The target was methionine tRNA cytidine acetyltransferase from Salmonella enterica.

Target sequence: MSDIDALRALTSQMTQEGIRRLLVISGDAAWCRERAEAIRAALPGDWLWVAPDAPAQPCCTPQALQTLLGREFRHAIFDAWQGFDAAAFAALSGTLQAGSWLLLLMPPYETWESRPDTDSLRWSDCAQPITTPQFAQHLKRTLSHDPQTLLWRQRQPFCWPSYPSRERWRPATGEPQPEQAAILSRLREMPARRGDGDCRPWARQIGAGRAIHLTDGGHGYRDRTGENGNGYPGSVCR

Starting minibinder sequence: GDDDDEDDDDDDDDDEDLSESLRKILRKLAEYAELLLRRRPLGLQDGFDQLFVKILKGAPNLRREEYKKHKRRERRR

Structure prediction before any mutation:
């Protein structure tokens, strides 16, 4: 089976099983974009390329993603080479349908802790980007512990995994608006009015992510696919 | 926040509560979490949303630490 056939088979399985996956593509900027384009060309979908200087349409900048939260895409590319806007990255994840890939383009994995993050210019009030080594380590740990995340590093072997079949996914019937309304009401009741500098309410909400993602069918995984099998964070090759 | 009588002895007034730029970013994280909740379909069989919440959970505190460390270096110079 060719690599393209393996990718398409896995993607079809993800659609049938109601699964989305993150693929981290880590290497030189040109290599990352070449890999992302090869995947985009191989998979039919409703692709969105997110970058400050995206190479293809349709696209948007990370800062424009909030205007797209009412839409649905199938597959997306988030190019973080020019900065990792974490809020935009999370916003993009909320637009993806079942069976979608999210491709995260990153500098070489070993450089994340020492490389200045250009996104810091938006929040640091500094003239130059600053390094964020603790966040980089946090990101690596978080990705390495997620069984659905794949890591493709330049100059390292990579193969598309295969997973056992799972129960066919069915979309939830109707809208879960009462639960979402209650959570949104709690978010709005947090003390955002103490002053301009009090940001603690959102940090609590982010830390309670399961409360934000309330689904009656999404109470964690019934399927424990994607264990880390070769020592790389979040890399799965079967 | 207590009163505005300037009893802080380490920074100027903006630094007691964070810089305006950082406050705006942290507010956006909260807004995006809210929007994700309203938009996200229910019933999916993945941990995708939990992954993103975990990523965001670390960002605010770590950004505060990196900002404060950098601000202290600038003051020392």
């Amino acid at each position: 089976m060719s690599d393209i056939d393996a990718l398409r088979a896995l993607t079809s399985q993800m659609t049938q099983e109601g699964i989305r996956r993150l693929l981290v593509i880590s290497g030189d900027a040109a290599w990352c974009r070449e890999r992302a384009e090869a995947i985009r060309a191989a998979l039919p979908g409703d692709w969105l390329w997110v970058a400050p200087d995206a190479p293809a349409q349709p696209c948007c900048t990370p800062q424009a993603l909030q205007t797209l939260l009412g839409r649905e895409f199938r597959h997306a590319i988030f190019d973080a080479w020019q900065g990792f806007d974490a809020a935009a990255f999370a916003a993009l994840s909320g637009t993806l349908q079942a069976g979608s890939w999210l491709l995260l383009l990153m500098p070489p994995y070993e450089t994340w802790e020492s490389r200045p993050d250009t996104d810091s210019l938006r929040w640091s009030d500094c003239a130059q980007p600053i390094t964020t080594p603790q966040f980089a380590q946090h990101l690596k740990r978080t990705l390495s512990h997620d069984p659905q995340t794949l890591l493709w590093r330049q100059r390292q072997p990579f193969c598309w995994p295969s997973y056992p079949s799972r129960e066919r996914w069915r979309p939830a019937t109707g809208e879960p608006q009462p639960e979402q309304a209650a959570i949104l009401s709690r978010l709005r009741e947090m003390p955002a009015r103490r002053g301009d500098g009090d940001c603690r309410p959102w940090a609590r909400q982010i830390g309670a992510g399961r409360a934000i993602h309330l689904t009656d069918g999404g109470h964690g995984y019934r399927d424990r696919t994607g264990e880390n099998g070769n020592g790389y964070p979040g890399s799965v090759c079967r | 926040g207590d009163d505005d009588d300037e009893d802080d002895d380490d920074d100027d007034d903006d630094d007691e509560d964070l810089s305006e730029s950082l406050r705006k970013i942290l507010r956006k994280l909260a807004e995006y979490a809210e929007l994700l909740l309203r938009r996200r379909p229910l019933g999916l069989q993945d941990g995708f949303d939990q992954l993103f919440v975990k990523i965001l959970k670390g960002a605010p505190n770590l950004r505060r630490e990196e900002y404060k460390k950098h601000k202290r270096r600038e003051r020392r110079r």

All structures and binding effects here were computed rather than measured, and they may be mistaken.

## Candidate 1: Q50R and V53L

The Q50R, V53L variant was predicted to bind about as well as the starting design. Neither position, both in binder helix 3, had made a lasting contact. R50 formed a salt bridge with target E179 and L53 rested against target I183, but the pose shifted and these additions brought no net benefit. The starting design remained the parent sequence.

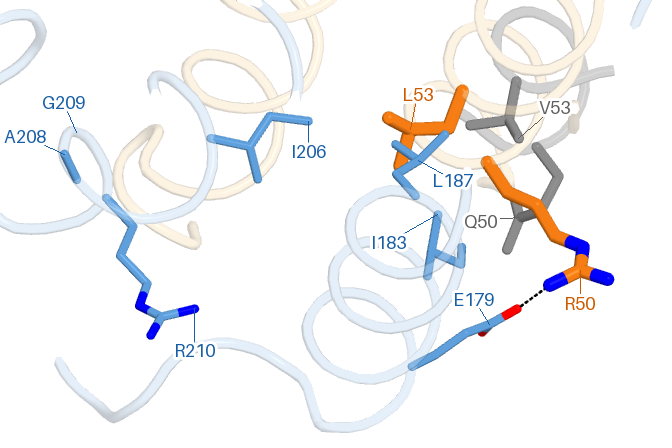
Q50R and V53L near target E179 and I183, with old side chains in gray, new ones in orange and target residues in blue. The close-ups each come from a single predicted structure, whose polar contacts are dashed; only those that persist from model to model count as bonds in the text.

## Candidate 2: I25H and Y32Q

For the I25H, Y32Q variant, the modelled interface bound better. In binder helix 2, H25 kept the isoleucine's contact with target W123 but left R122, while Q32 lay against target A87 and A91 as the tyrosine had. The binder repositioned, and its L22 gained a backbone hydrogen bond with target W123. Histidine's flat, polar ring may suit that tryptophan, though neither mutation was tested alone. Both were carried forward.

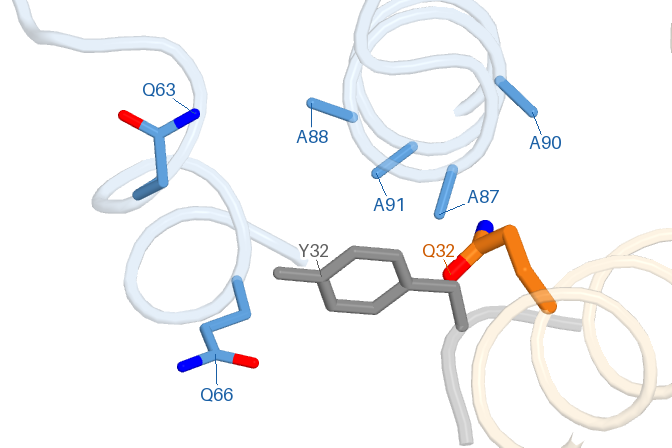
Y32Q beside target A87 and A91.

## Candidate 3: L44W

With L44W, predicted binding held steady. This binder loop leucine had touched target G18, R20, A98 and W169, whereas tryptophan kept only R20 and W169. A larger hydrophobic surface apparently offered no advantage here, and the parent sequence stood.

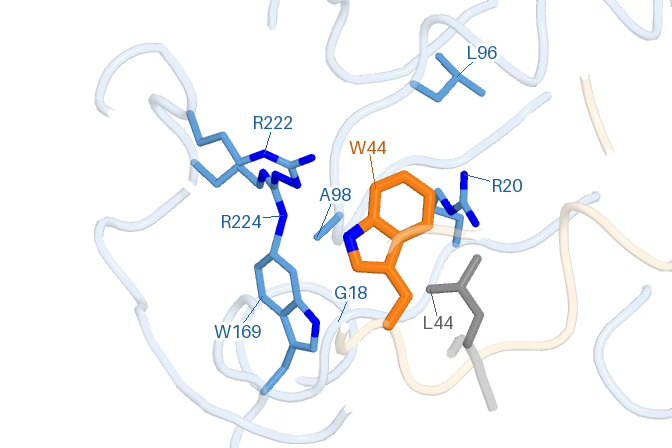
L44W near target G18, R20, A98 and W169.

## Candidate 4: Q32E

In the model, Q32E left the binder about as sticky toward the target as before. The helix 2 glutamate stayed against target A87 but lost A91. Alanines offer a negative charge no partner, which may explain the lack of gain. Q32 was retained.

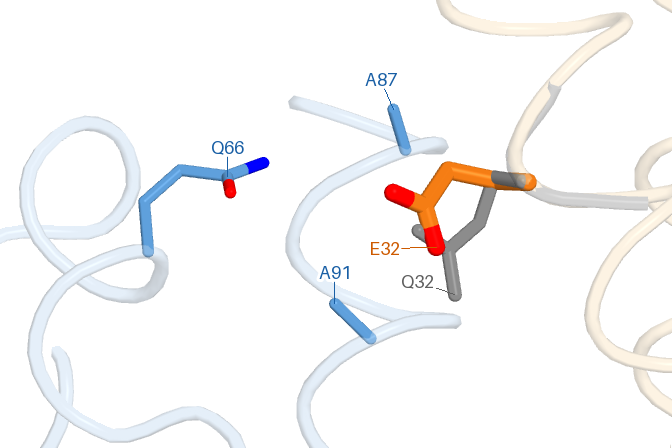
Q32E near target A87 and A91, with the old binder laid onto the new pose.

## Candidate 5: R63H

The R63H candidate was expected to outperform the parent sequence. Arginine in binder helix 3 had leaned on target W123, and histidine reached F135 as well, suggesting that a compact ring fitted these aromatic neighbours better. As the pose adjusted, binder K28 also lost a potentially repulsive approach to target R122. R63H joined the parent sequence.

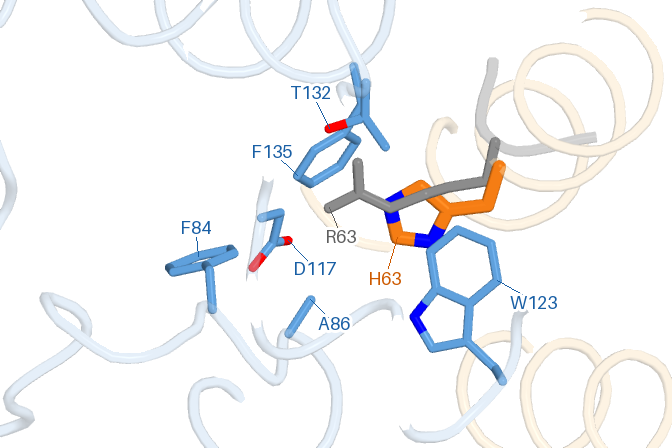
R63H beside target W123 and F135.

## Candidate 6: R39K and F52M

The R39K, F52M variant was predicted to be about as able to bind as the parent sequence. In the binder loop, R39 had lacked a stable partner, and lysine came near the similarly charged target R20. In helix 3, M52 preserved the phenylalanine's contacts with target F89, A90 and S93 but lost L102. Neither mutation was kept.

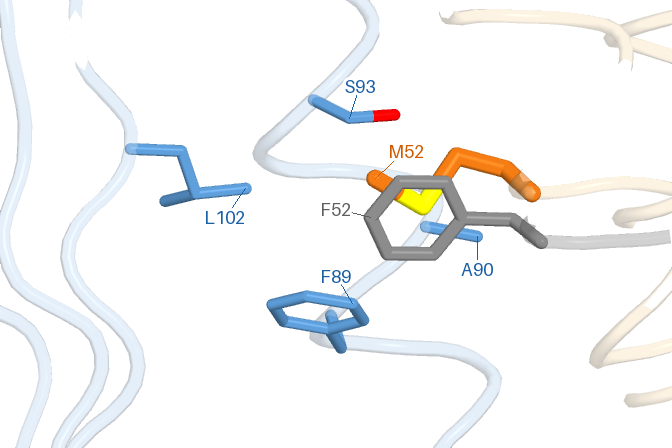
F52M among target F89, A90, S93 and L102.

## Candidate 7: Q45E and D49E

For Q45E with D49E, the computed interface bound much as before. Binder loop residue Q45 had hydrogen-bonded with target E17, G18, R166 and E167, and glutamate gave all of this up. In helix 3, E49 maintained the aspartate's salt bridge with target R20. The contacts did not explain why losing that network cost so little. The parent sequence was unchanged.

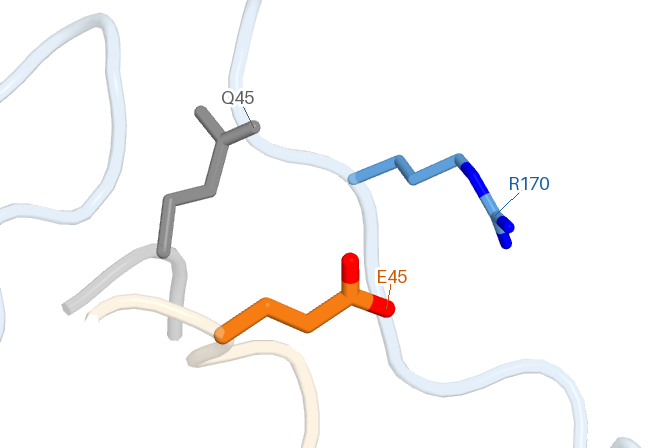
Q45E and target R170, with the old binder laid onto the new pose.

## Candidate 8: L36I and A59E

With L36I and A59E, predicted binding weakened. L36 in binder helix 2 had only grazed target A90 and S93, and isoleucine brushed A90 alone. In helix 3, E59 sat against target F135 as alanine had. Pressing a carboxylate onto a nonpolar ring sacrifices hydration, a plausible cause, although the mutations were not separated. Both were dropped.

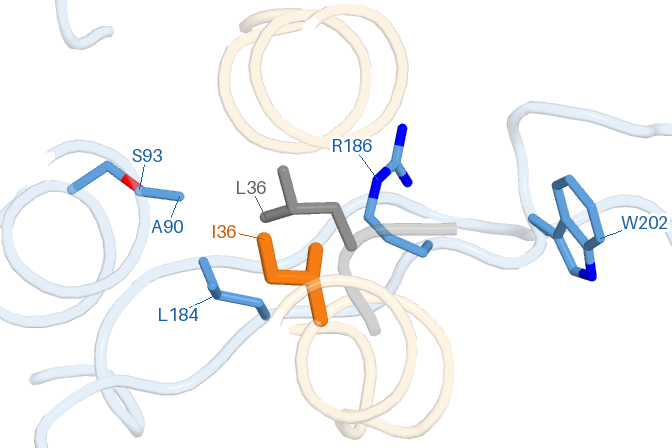
L36I near target A90 and S93.

## Candidate 9: L44Y and F48Y

Together, L44Y and F48Y made the modelled binder no more or less sticky. In the loop, Y44 kept the leucine's partners. In helix 3, Y48 hydrogen-bonded to the backbone of target S93 but lost the phenylalanine's contacts with target R21, L22, L96 and L102. Polar gains may have offset poorer packing, and neither mutation was adopted.

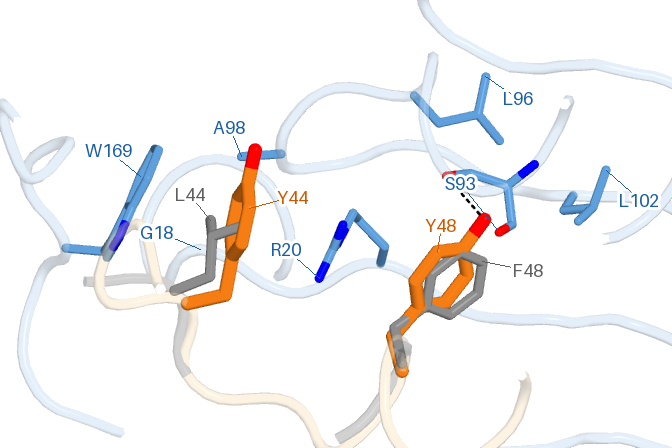
L44Y and F48Y near target R20, S93 and W169.

## Candidate 10: L36W and F52H

Against L36W with F52H, the parent sequence remained the better predicted binder. Binder W36 settled onto target A90, S93 and G94, where leucine had hardly reached. H52 kept target F89 and S93 but lost A90 and L102. A smaller, more polar ring probably suited this largely hydrophobic patch less well, though the tryptophan's bulk could also have contributed.

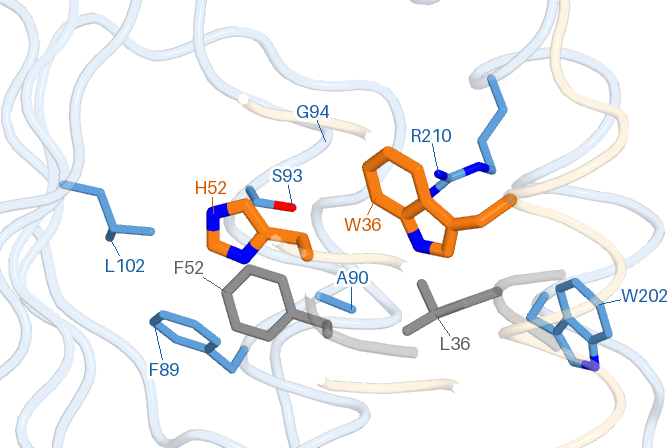
L36W and F52H near target F89, A90, S93 and G94.

## Candidate 11: L44R and L62D

The L44R, L62D variant was predicted to be better able to bind. Where leucine had offered only packing, binder R44 hydrogen-bonded to the backbones of target E17, G18 and E167, previously partners of binder Q45. It also lay along target W169 and R166, despite the latter's positive charge, and binder L42 gained contacts with target E72, T95 and L96.

In helix 3, D62 kept the leucine's contacts with target Q134 and F135 but lost H138. The rearranged loop offered a plausible explanation, but neither mutation could be credited alone. Both entered the parent sequence.

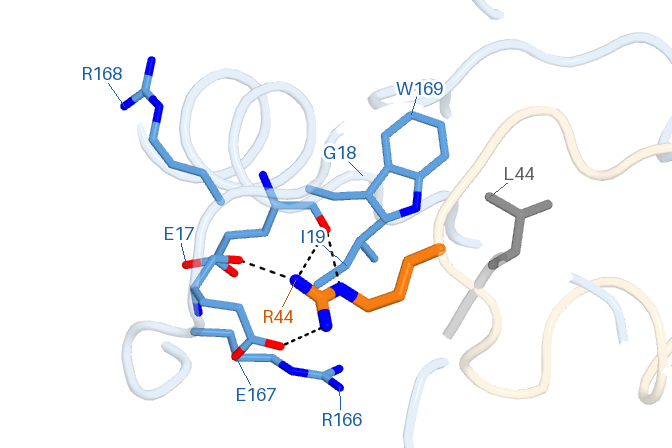
L44R among target E17, G18, R166, E167 and W169.

## Candidate 12: F52M

For F52M alone, the modelled interface bound worse. Binder M52 touched target F89 and S93 but lost A90 and L102, suggesting that a flexible chain covered this patch less reliably than a ring. In candidate 6, alongside R39K and in an earlier parent sequence, it had held on to A90, perhaps explaining why it was tolerated there. F52 stayed.

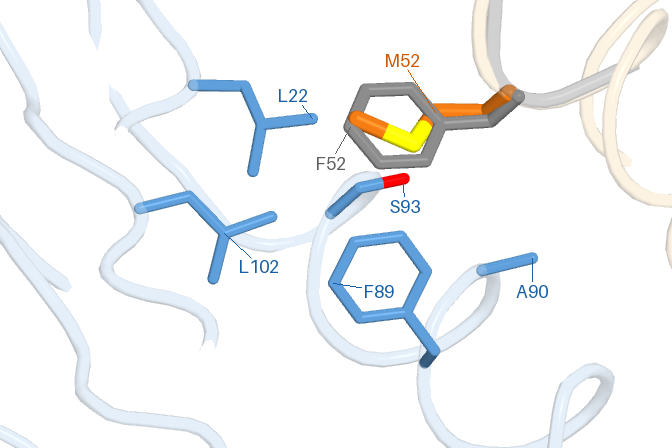
F52M beside target F89, A90, S93 and L102.

## Candidate 13: Q45M

With Q45M, computed binding weakened. Binder Q45 no longer had a persistent target partner, and methionine found none either, so the effect was probably indirect. In the altered pose, binder L42 lost its packing with target E72, T95 and L96, while binder R40 approached the positively charged target R20. The mutation was discarded.

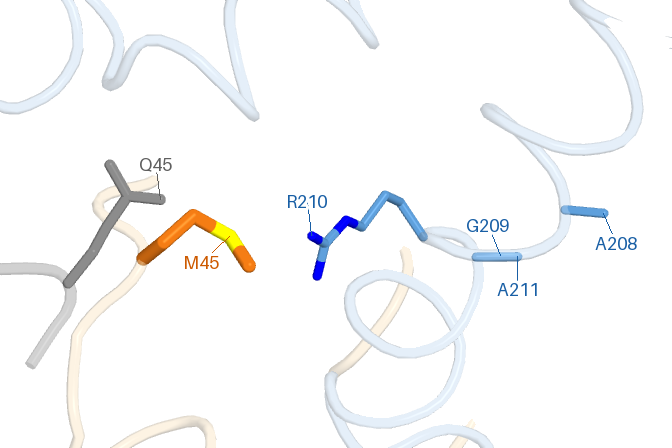
Q45M with target A208, G209, R210 and A211.

## Candidate 14: K28R

K28R left the binder's predicted stickiness about the same. The helix 2 lysine had only skimmed target A87. Arginine pressed against it and formed a salt bridge with target D85, but also neared target R122. Attraction and repulsion may have cancelled, and K28 remained.

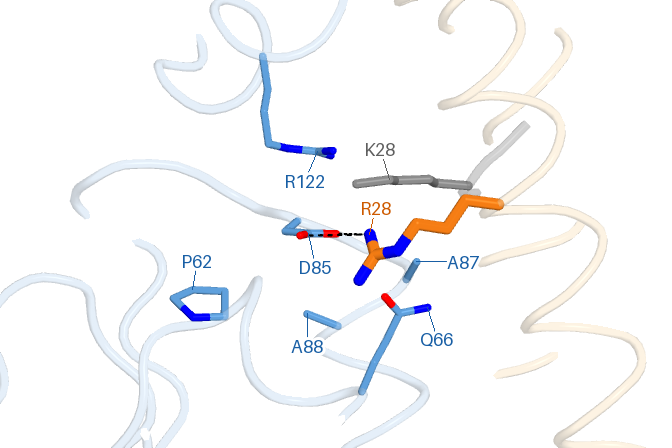
K28R near target D85, A87 and R122.

## Candidate 15: S21A and F48M

Faced with S21A and F48M, the parent sequence was expected to remain the better binder. In binder helix 2, A21 touched target W123 as serine had. M48 kept the phenylalanine's contacts with target R20, R21 and S93 and added target L22. These local contacts did not explain the decline, which may have arisen in the loop: binder R39 lost its hydrogen bond to target G94, and binder L42 left target E72 and T95. Neither mutation was kept.

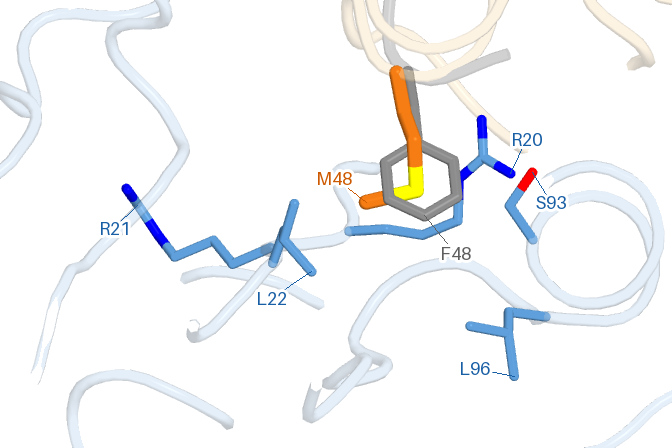
F48M among target R20, R21, L22 and S93.

## Candidate 16: L42I and K54V

The L42I, K54V variant was predicted to bind about equally well. In the binder loop, I42 kept the leucine's contacts and added target Q97. In helix 3, V54 added contact with target T142 and preserved a hydrogen bond to target H138, which came from the binder's backbone and so needed no lysine. The parent sequence was retained.

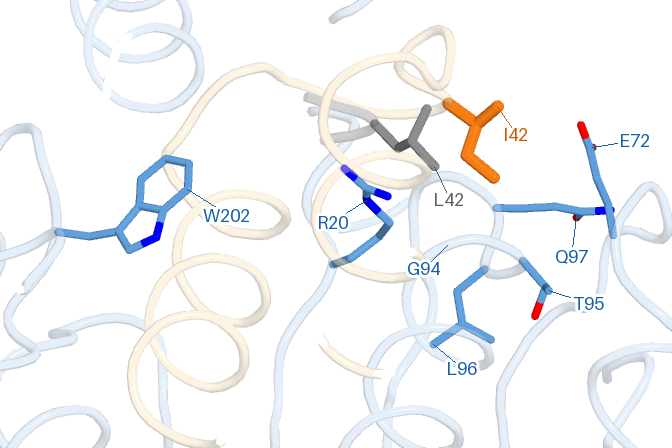
L42I beside target E72, T95, L96 and Q97.

## What the predictions favored

The best design was candidate 11, carrying I25H, Y32Q, L44R, L62D and R63H. It was predicted to bind far better than the start, and its interface was modelled with confidence.

Final sequence: GDDDDEDDDDDDDDDEDLSESLRKHLRKLAEQAELLLRRRPLGRQDGFDQLFVKILKGAPNDHREEYKKHKRRERRR

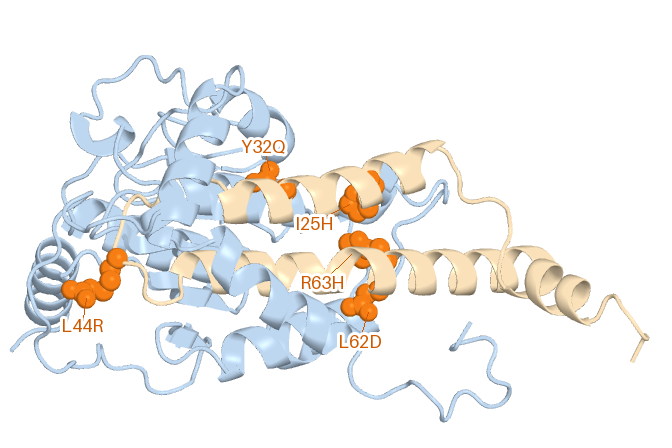
The final complex, with the target in pale blue, the binder in pale orange and side chains that differ from the start as orange spheres.

The predictions favored a hydrophobic face on binder helix 3, with phenylalanine at 52 against target F89, A90 and L102, supported by binder F48, L51, I55, L56 and a small A59. Histidine at 63, spanning target W123 and F135, was the only mutation to improve predicted binding on its own. In helix 2, the polar H25 and Q32 were favored as a pair.

In the binder loop, the models preferred an arginine at 44 that reached the target's backbone, although it arrived together with D62. Leucine or isoleucine at 42 suited target E72, T95 and L96.

The predictions argued against methionine at 45 or 52 in the final design, and against the pairs L36I with A59E, L36W with F52H, and S21A with F48M. New salt bridges from binder 28 or 50 and aromatic bulk at 44 brought no gain. Overall, they favored keeping the hydrophobic face intact and the loop seated over simply adding contacts.